# Side-chain changes in a minibinder against a Chlamydiia host attachment protein

The target is the host attachment protein of a Chlamydiia bacterium, or possibly one domain of it.

Target sequence: MTKIWVLIADSSHAEIVEVEGMGKTIHILKHFEHKKSRAKNLHLEADRPGHTNDPVGGQRHAMEPKSHPHDHERQLFATQLIEALDKAHQDKRFEQFAIIAPPTFLGDLNHSMPKQLKSALLREINHDIITIPDQKKRHDLMCKYLDLWNH

Starting minibinder: SMEETVERILEFAKRNPEKVRKIVKRIKARKGLSKSEKYNLLYNVLYYAVENGEDADLEKAEDLALDFLFGDEEDEEFLRELAEKVKKIIQ

Predicted structure:
């Protein structure tokens, strides 16, 4: 049964999923968030334990970006993601993988990607689907773009 | 969102206190990891659990999460606060 890993990412969020059986089985392995955004989100929710009714604003770190440092921070995030994939590939967690990300961020990911890891890359798909909050819809699109499970 | 994920982690701990207590003990006992790295490992294991279902194998998740640990520069304050909330729930 073929197993691949898929990186679904943009400049702010990413997830790594494991896909088996041409998309019949999907496991979410890890979520990544740009570190400045993570610290801010936790502070917003640091209330009393057990109070969980806060309205979900849906704001995904809509804070205005800083000017010149964004490119550096975005590139660091891409390097972080590539290093995670490279480590896992070296540990033989997967043999092949795919990436789904918007074009600018795909460029950053490719810039950081060592040749050995690149040789395991099956597909690059230019779409920003990490922003889709419904996990099933996001993964259905992933499978569609990768020509996997076609339900 | 990260807020939704944290809430799901805390709810998982409430529903599965023995399972979470067991994994917390395993992580605390590990040698060769800093306190910050242990917090990060706990977060990754619990994230795996909430995304993959109540019957997720947390020991298997721990093994996988070790590969992500050294390339992941998470905010230590976030990780510590999450770990403290989890510990209060499973007391």
């Amino acid at each position: 049964m073929t197993k691949i890993w898929v990186l679904i990412a943009d400049s702010s969020h990413a997830e790594i999923v494991e896909v088996e059986g041409m998309g019949k089985t999907i496991h979410i392995l890890k979520h990544f968030e740009h570190k400045k955004s993570r610290a801010k989100n936790l502070h917003l929710e640091a209330d009393r334990p057990g109070h969980t009714n806060d309205p979900v604003g849906g704001q995904r770190h809509a804070m205005e970006p800083k000017s010149h440092p964004h490119d550096h921070e975005r590139q660091l995030f891409a390097t972080q993601l590539i290093e995670a994939l490279d480590k896992a590939h070296q540990d033989k967690r997967f043999e092949q993988f795919a990436i789904i990300a918007p074009p600018t961020f795909l460029g950053d990911l490719n810039h950081s990607m060592p040749k050995q890891l690149k040789s395991a890359l099956l597909r690059e798909i230019n779409h920003d689907i990490i922003t889709i909050p419904d996990q099933k819809k996001r993964h259905d699109l992933m499978c569609k773009y990768l020509d996997l499970w076609n339900h | 969102s990260m807020e939704e994920t944290v809430e799901r982690i805390l709810e998982f701990a409430k529903r599965n206190p023995e399972k979470v207590r067991k994994i917390v003990k395993r992580i605390k006992a590990r040698k060769g990891l800093s306190k910050s790295e242990k917090y990060n490992l706990l977060y990754n294991v619990l994230y795996y659990a909430v995304e993959n279902g109540e019957d997720a194998d947390l020991e298997k998740a721990e093994d996988l999460a070790l590969d992500f640990l050294f390339g992941d520069e998470e905010d230590e304050e976030f990780l510590r606060e999450l770990a403290e909330k989890v510990k209060k729930i499973i007391q």

All structures and binding effects described here are predicted by computation, and none has been measured.

## Step 1: N44K

Asn44, in the binder's third helix, rests against target Lys30 and hydrogen-bonds to it. Relative to the starting design, N44K weakens the predicted association with the target. The variant cannot be placed reliably on the target, so its contacts are unknown. A positive side chain beside Lys30 probably brings repulsion where the neutral amide offers a hydrogen bond. The starting design remains the running best.

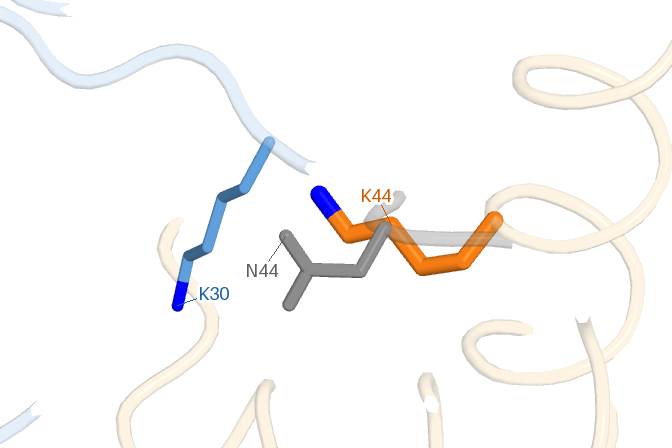
N44K near target Lys30, with the old side chain in gray, the new one in orange and the target residue in blue. Each close-up shows one of several predicted models, with close polar atoms joined by dashes; the text follows the consensus of the predictions, so the two can differ.

## Step 2: L64A

Leu64, in the binder's fourth helix, lies against target Trp5, Leu29 and Arg93. Taken alone, the L64A variant is expected to bind less tightly than the running best. No dependable binding mode emerges. The methyl group of alanine is likely too small to cover the hydrophobic surface of Trp5 and Leu29, and the change is dropped.

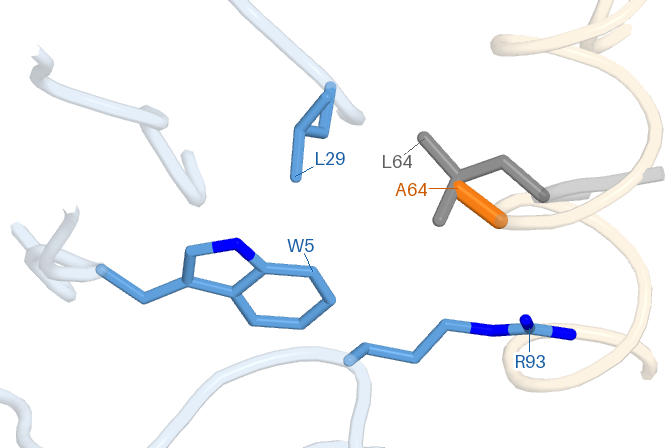
L64A with target Trp5, Leu29 and Arg93.

## Step 3: F70V

Phe70 sits in the loop after the binder's fourth helix and has no persistent contact with the target. The modelled grip of the F70V variant on the target tightens. Val70 settles against Glu83 and Lys87 on a target helix, and binder Asp67 gains packing with Lys87 and Ala88, although binder Asp63 loses its salt bridge to target Arg93. The compact valine may let this part of the binder sit closer to that helix. F70V enters the running best.

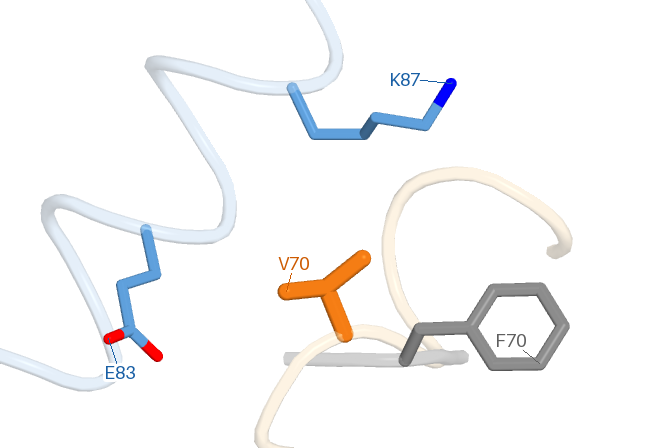
F70V with target Glu83 and Lys87.

## Step 4: F68L

Phe68, near the end of the binder's fourth helix, contacts target Trp5, Ile16, Leu29 and Lys30. Upon F68L, the complex is predicted to form more readily. Leu68 keeps Trp5, Leu29 and Lys30 and exchanges Ile16 for Ala84, while binder Asp72 gains a hydrogen bond to target Gln80. Leucine preserves the hydrophobic character and may fit between the target's strands and helix more easily than a rigid ring. The change is carried forward.

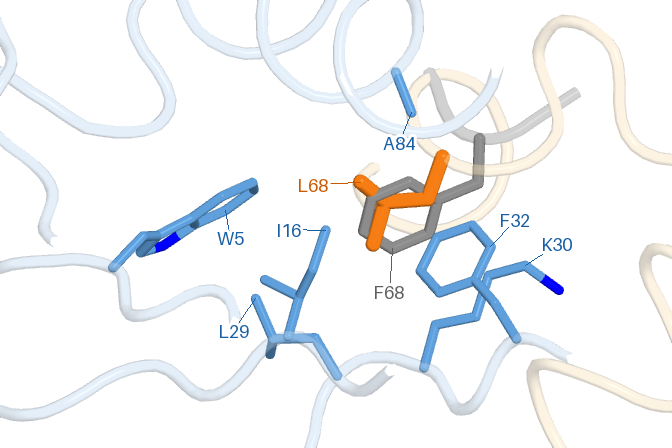
F68L with target Trp5, Ile16, Leu29, Lys30, Phe32 and Ala84.

## Step 5: D67Y

Asp67, in the binder's fourth helix, forms salt bridges with target Lys87 and Arg93. It also packs against Lys87, Ala88 and the like-charged Asp91. Variant D67Y is predicted to be strongly affinity-lowering. Tyr67 touches all of these residues and hydrogen-bonds to Asp91, but the salt bridges disappear, and binder Leu68 shifts from target Trp5 and Ala84 toward Phe32. The lost charge pairing is the likely cost, possibly compounded by the ring's bulk. Asp67 stays.

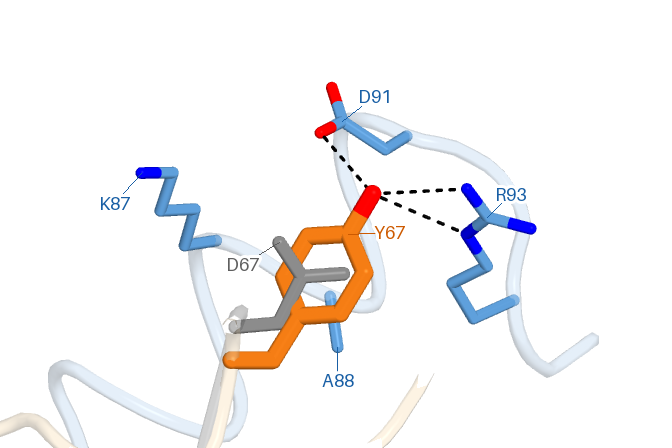
D67Y with target Lys87, Ala88, Asp91 and Arg93.

## Step 6: L69F

Leu69, at the end of the binder's fourth helix, only grazes target Lys30. Relative to the running best, L69F weakens the computed association. Phe69 makes no closer contact, but its surroundings rearrange. Binder Glu73 gains a salt bridge to Lys30, while Asn44 loses its hydrogen bond to that residue and Leu68 leaves target Leu29. The ring may disturb its neighbours without adding useful contact of its own. The change is set aside.

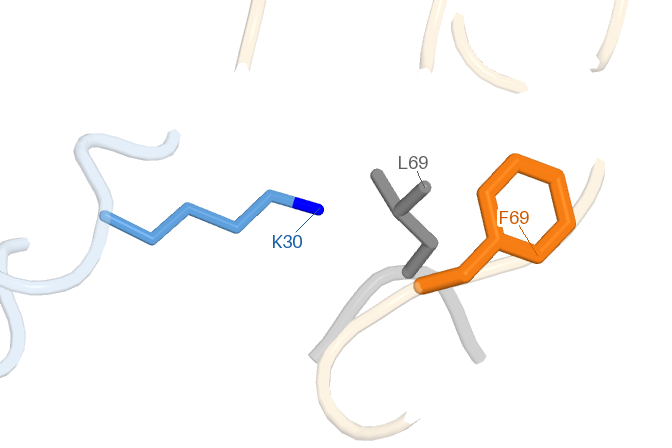
L69F beside target Lys30.

## Step 7: N52M

Asn52, in the binder's third helix, lies on target His27 and hydrogen-bonds to the backbone of Ile28. The N52M variant may well bind far less tightly than the running best, according to the prediction. Its position on the target is uncertain. Methionine cannot reproduce the amide's hydrogen bonding, which suggests that the link to the target strand helps locate the binder. Asn52 is retained.

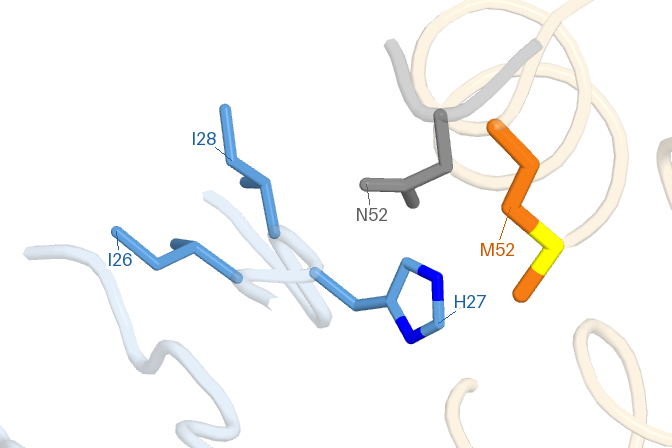
N52M, with the variant laid onto the earlier design's pose, beside target Ile26, His27 and Ile28.

## Step 8: Y48L

Tyr48, also in the binder's third helix, packs against target Leu29. The predicted grip of the Y48L variant loosens sharply. No reliable arrangement of the complex is found. Hydrophobicity alone appears insufficient here, and the reach or flat face of the ring may be needed to cover Leu29. The running best keeps Tyr48.

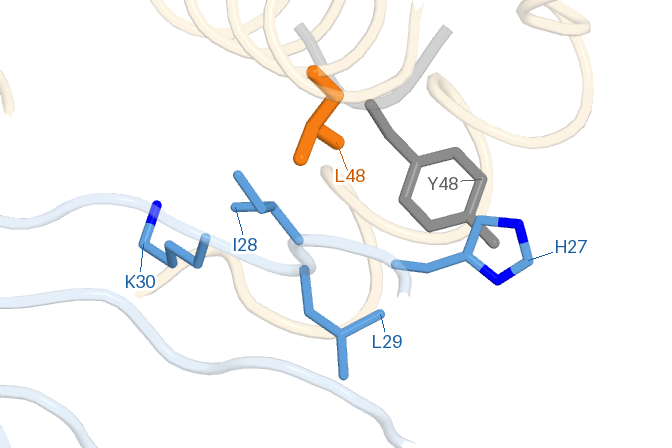
Y48L with target His27, Ile28, Leu29 and Lys30.

## Step 9: E37K

Glu37, early in the binder's third helix, makes no lasting contact with the target. Upon E37K, the modelled complex forms about as readily as before. Lys37 is likewise out of contact, which probably explains why reversing the charge matters so little. The change is not adopted.

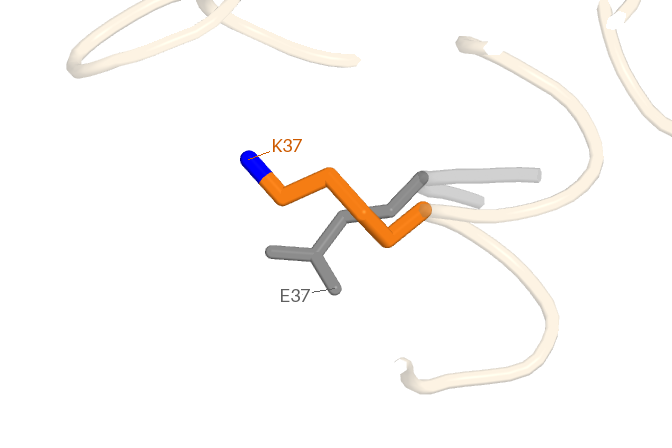
E37K, with no target residue close enough to be drawn.

## Step 10: L64I

In the running best, binder Leu64 touches target Trp5 and Arg93. Variant L64I is predicted to be affinity-enhancing. Ile64 packs on Trp5 and Leu29, and binder Leu68 trades Leu29 for Ile16 and gains a backbone hydrogen bond to target Lys30. Binder Asn44 and Asp72 lose their polar links to Lys30. Together with L64A, this suggests that the site needs hydrophobic bulk and that the branching of isoleucine suits it better. L64I joins the running best.

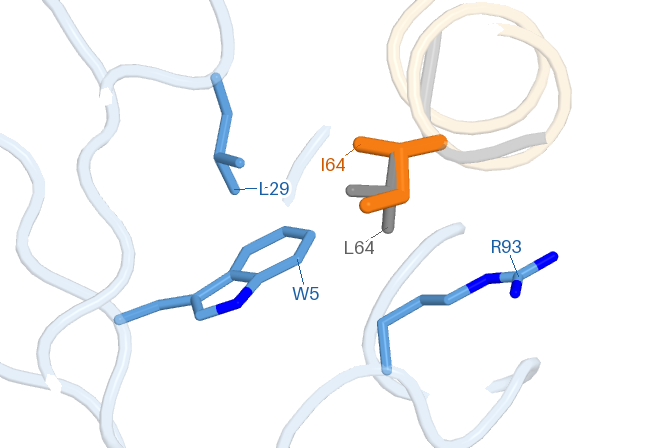
L64I with target Trp5, Leu29 and Arg93.

## Step 11: V6K+Y47Q

Val6, in the binder's first helix, has no regular contact with the target, whereas Tyr47, in the third, lies across target Ile28, Lys30 and His31. Relative to the running best, V6K+Y47Q strengthens the predicted association. Lys6 makes no steady contact, and Gln47 only brushes His31. Binder Asn44 regains its hydrogen bond to Lys30 and Asp72 its salt bridge, while the Asn44 packing and Leu68 backbone bond to Lys30 are lost.

The restored side-chain links may outweigh the lost packing, but neither change is tested separately, so neither can be given the credit. Both are carried forward.

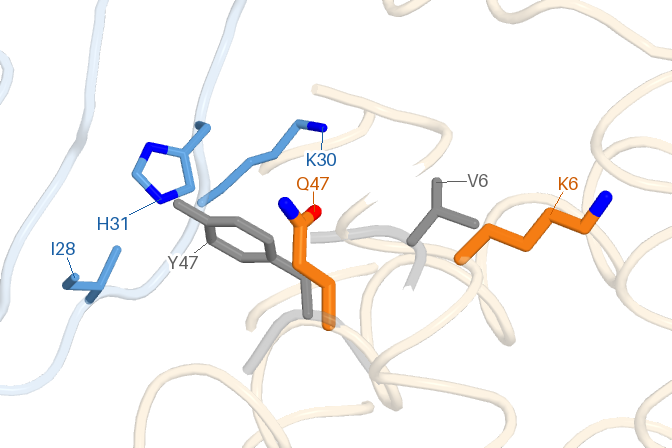
V6K+Y47Q, with target Ile28, Lys30 and His31 drawn.

## Step 12: N52D

Binder Asn52 still contacts target His27 and the backbone of Ile28. Taken alone, the N52D variant is expected to bind much less tightly than the running best. Asp52 stays on His27 and hydrogen-bonds to it, but the bond to the Ile28 backbone is gone. Binder Glu51 also leaves Ile28, and Asn44 loses its bond to target Lys30. Aspartate has nearly the shape of asparagine but, like methionine, lacks a side-chain hydrogen-bond donor, which is plausibly what the target backbone requires. The change is dropped.

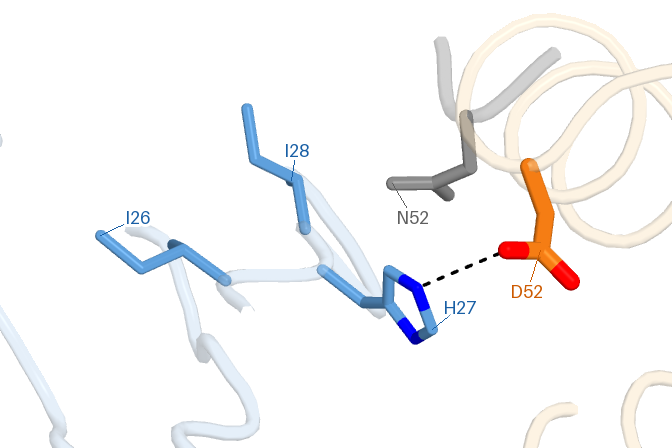
N52D with target Ile26, His27 and Ile28.

## Step 13: D63Q

Asp63, in the binder's fourth helix, now makes only glancing contact with target Arg93. The computed grip of the D63Q variant neither tightens nor loosens appreciably. Gln63 is just as peripheral. With the salt bridge to Arg93 already lost at step 3, this charge seems to contribute little. The running best is unchanged.

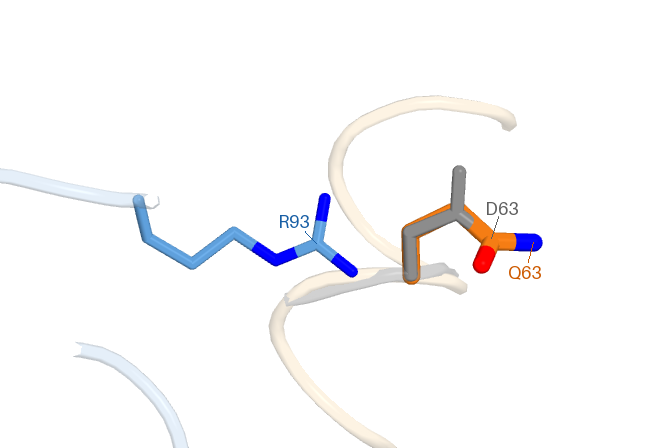
D63Q beside target Arg93.

## Step 14: N44R

In the running best, binder Asn44 hydrogen-bonds to target Lys30. Upon N44R, the complex is predicted to form less readily. Arg44 packs on Lys30 and reaches the backbone of target His31 with a hydrogen bond, but it places a positive charge next to that of Lys30. Binder Asp67 also loses its salt bridge to target Lys87. As with N44K, repulsion is a likely cause, and Asn44 stays.

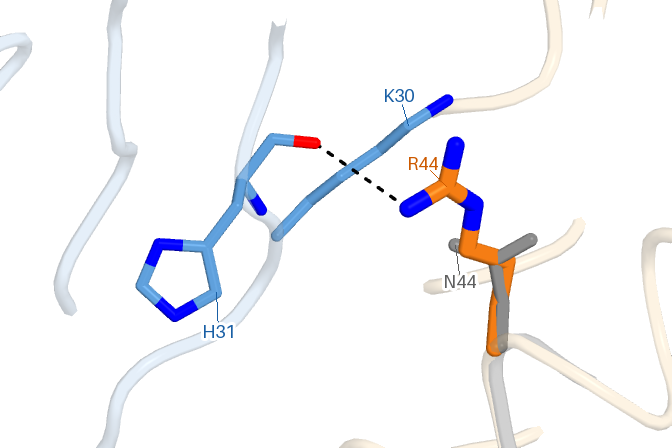
N44R with target Lys30 and His31.

## Step 15: D67N

Binder Asp67 continues to pair with target Lys87 and Arg93 while lying close to Asp91. Variant D67N is computed to be strongly affinity-lowering. Asn67 keeps the packing on Lys87, Ala88 and Asp91 and hydrogen-bonds to Asp91 and Arg93, but forms no salt bridge. Because size hardly changes, this result and D67Y together point to the negative charge, whose attraction to the basic residues apparently outweighs any repulsion from Asp91. Asp67 is retained.

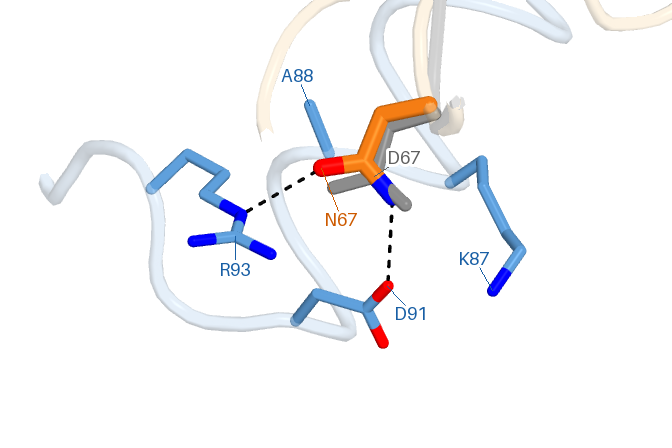
D67N with target Lys87, Ala88, Asp91 and Arg93.

## Step 16: E73F

Glu73, in the loop after the binder's fourth helix, forms a salt bridge with target Lys35. Relative to the running best, E73F weakens the modelled association. Phe73 finds no stable partner on the target, and binder Asn44 exchanges its hydrogen bond to target Lys30 for packing. Giving up a charge pair without gaining a hydrophobic contact probably accounts for the result. The change is not kept.

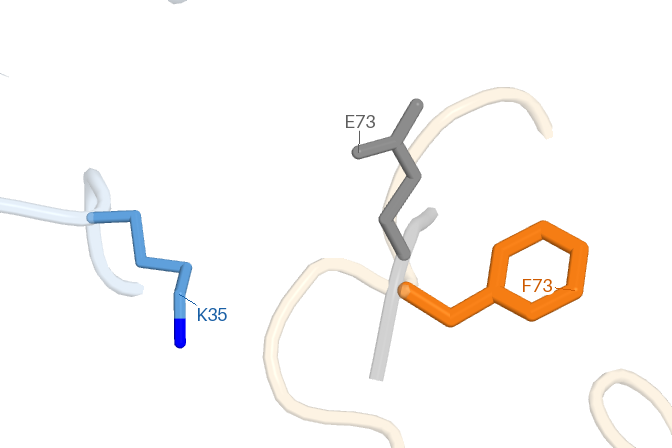
E73F near target Lys35.

## The overall best design

The best design is the one reached at step 11, carrying V6K+Y47Q+L64I+F68L+F70V. It is predicted to bind far better than the starting design, and its interface is modelled with confidence.

Final minibinder: SMEETKERILEFAKRNPEKVRKIVKRIKARKGLSKSEKYNLLYNVLQYAVENGEDADLEKAEDIALDLLVGDEEDEEFLRELAEKVKKIIQ

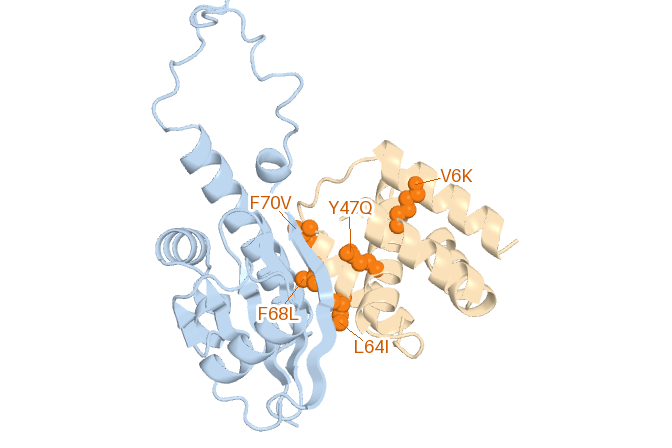
The whole final complex, with the target in pale blue, the binder in pale orange and the side chains that differ from the start as orange spheres.

## What the predictions favor against this target

The predictions favor medium-sized aliphatic side chains on the hydrophobic patch around target Trp5, Ile16 and Leu29. Binder Ile64 and Leu68 fill this role, with the ring of Tyr48 also covering Leu29 and the compact Val70 resting on target Lys87. Alanine at 64 and leucine at 48 are disfavored, and phenylalanine is less favorable than the aliphatic alternatives at 68, 69 and 70.

Around that patch, the predictions favor specific polar partners. Binder position 52 calls for an amide that can bond to the backbone of target Ile28, and position 67 for a negative charge facing target Lys87 and Arg93. Target Lys30 is well served by neutral Asn44 and acidic Asp72 on the binder, and target Lys35 by Glu73. Binder Lys60 also pairs with target Glu18, although neither position 60 nor 72 is varied here.

Binder positions 37 and 63 tolerate the changes tried, and Tyr47 is dispensable, at least alongside V6K. The changes to avoid are a positive charge at 44, loss of the acid at 73 and, above all, loss of the ring at 48, the amide at 52 or the charge at 67.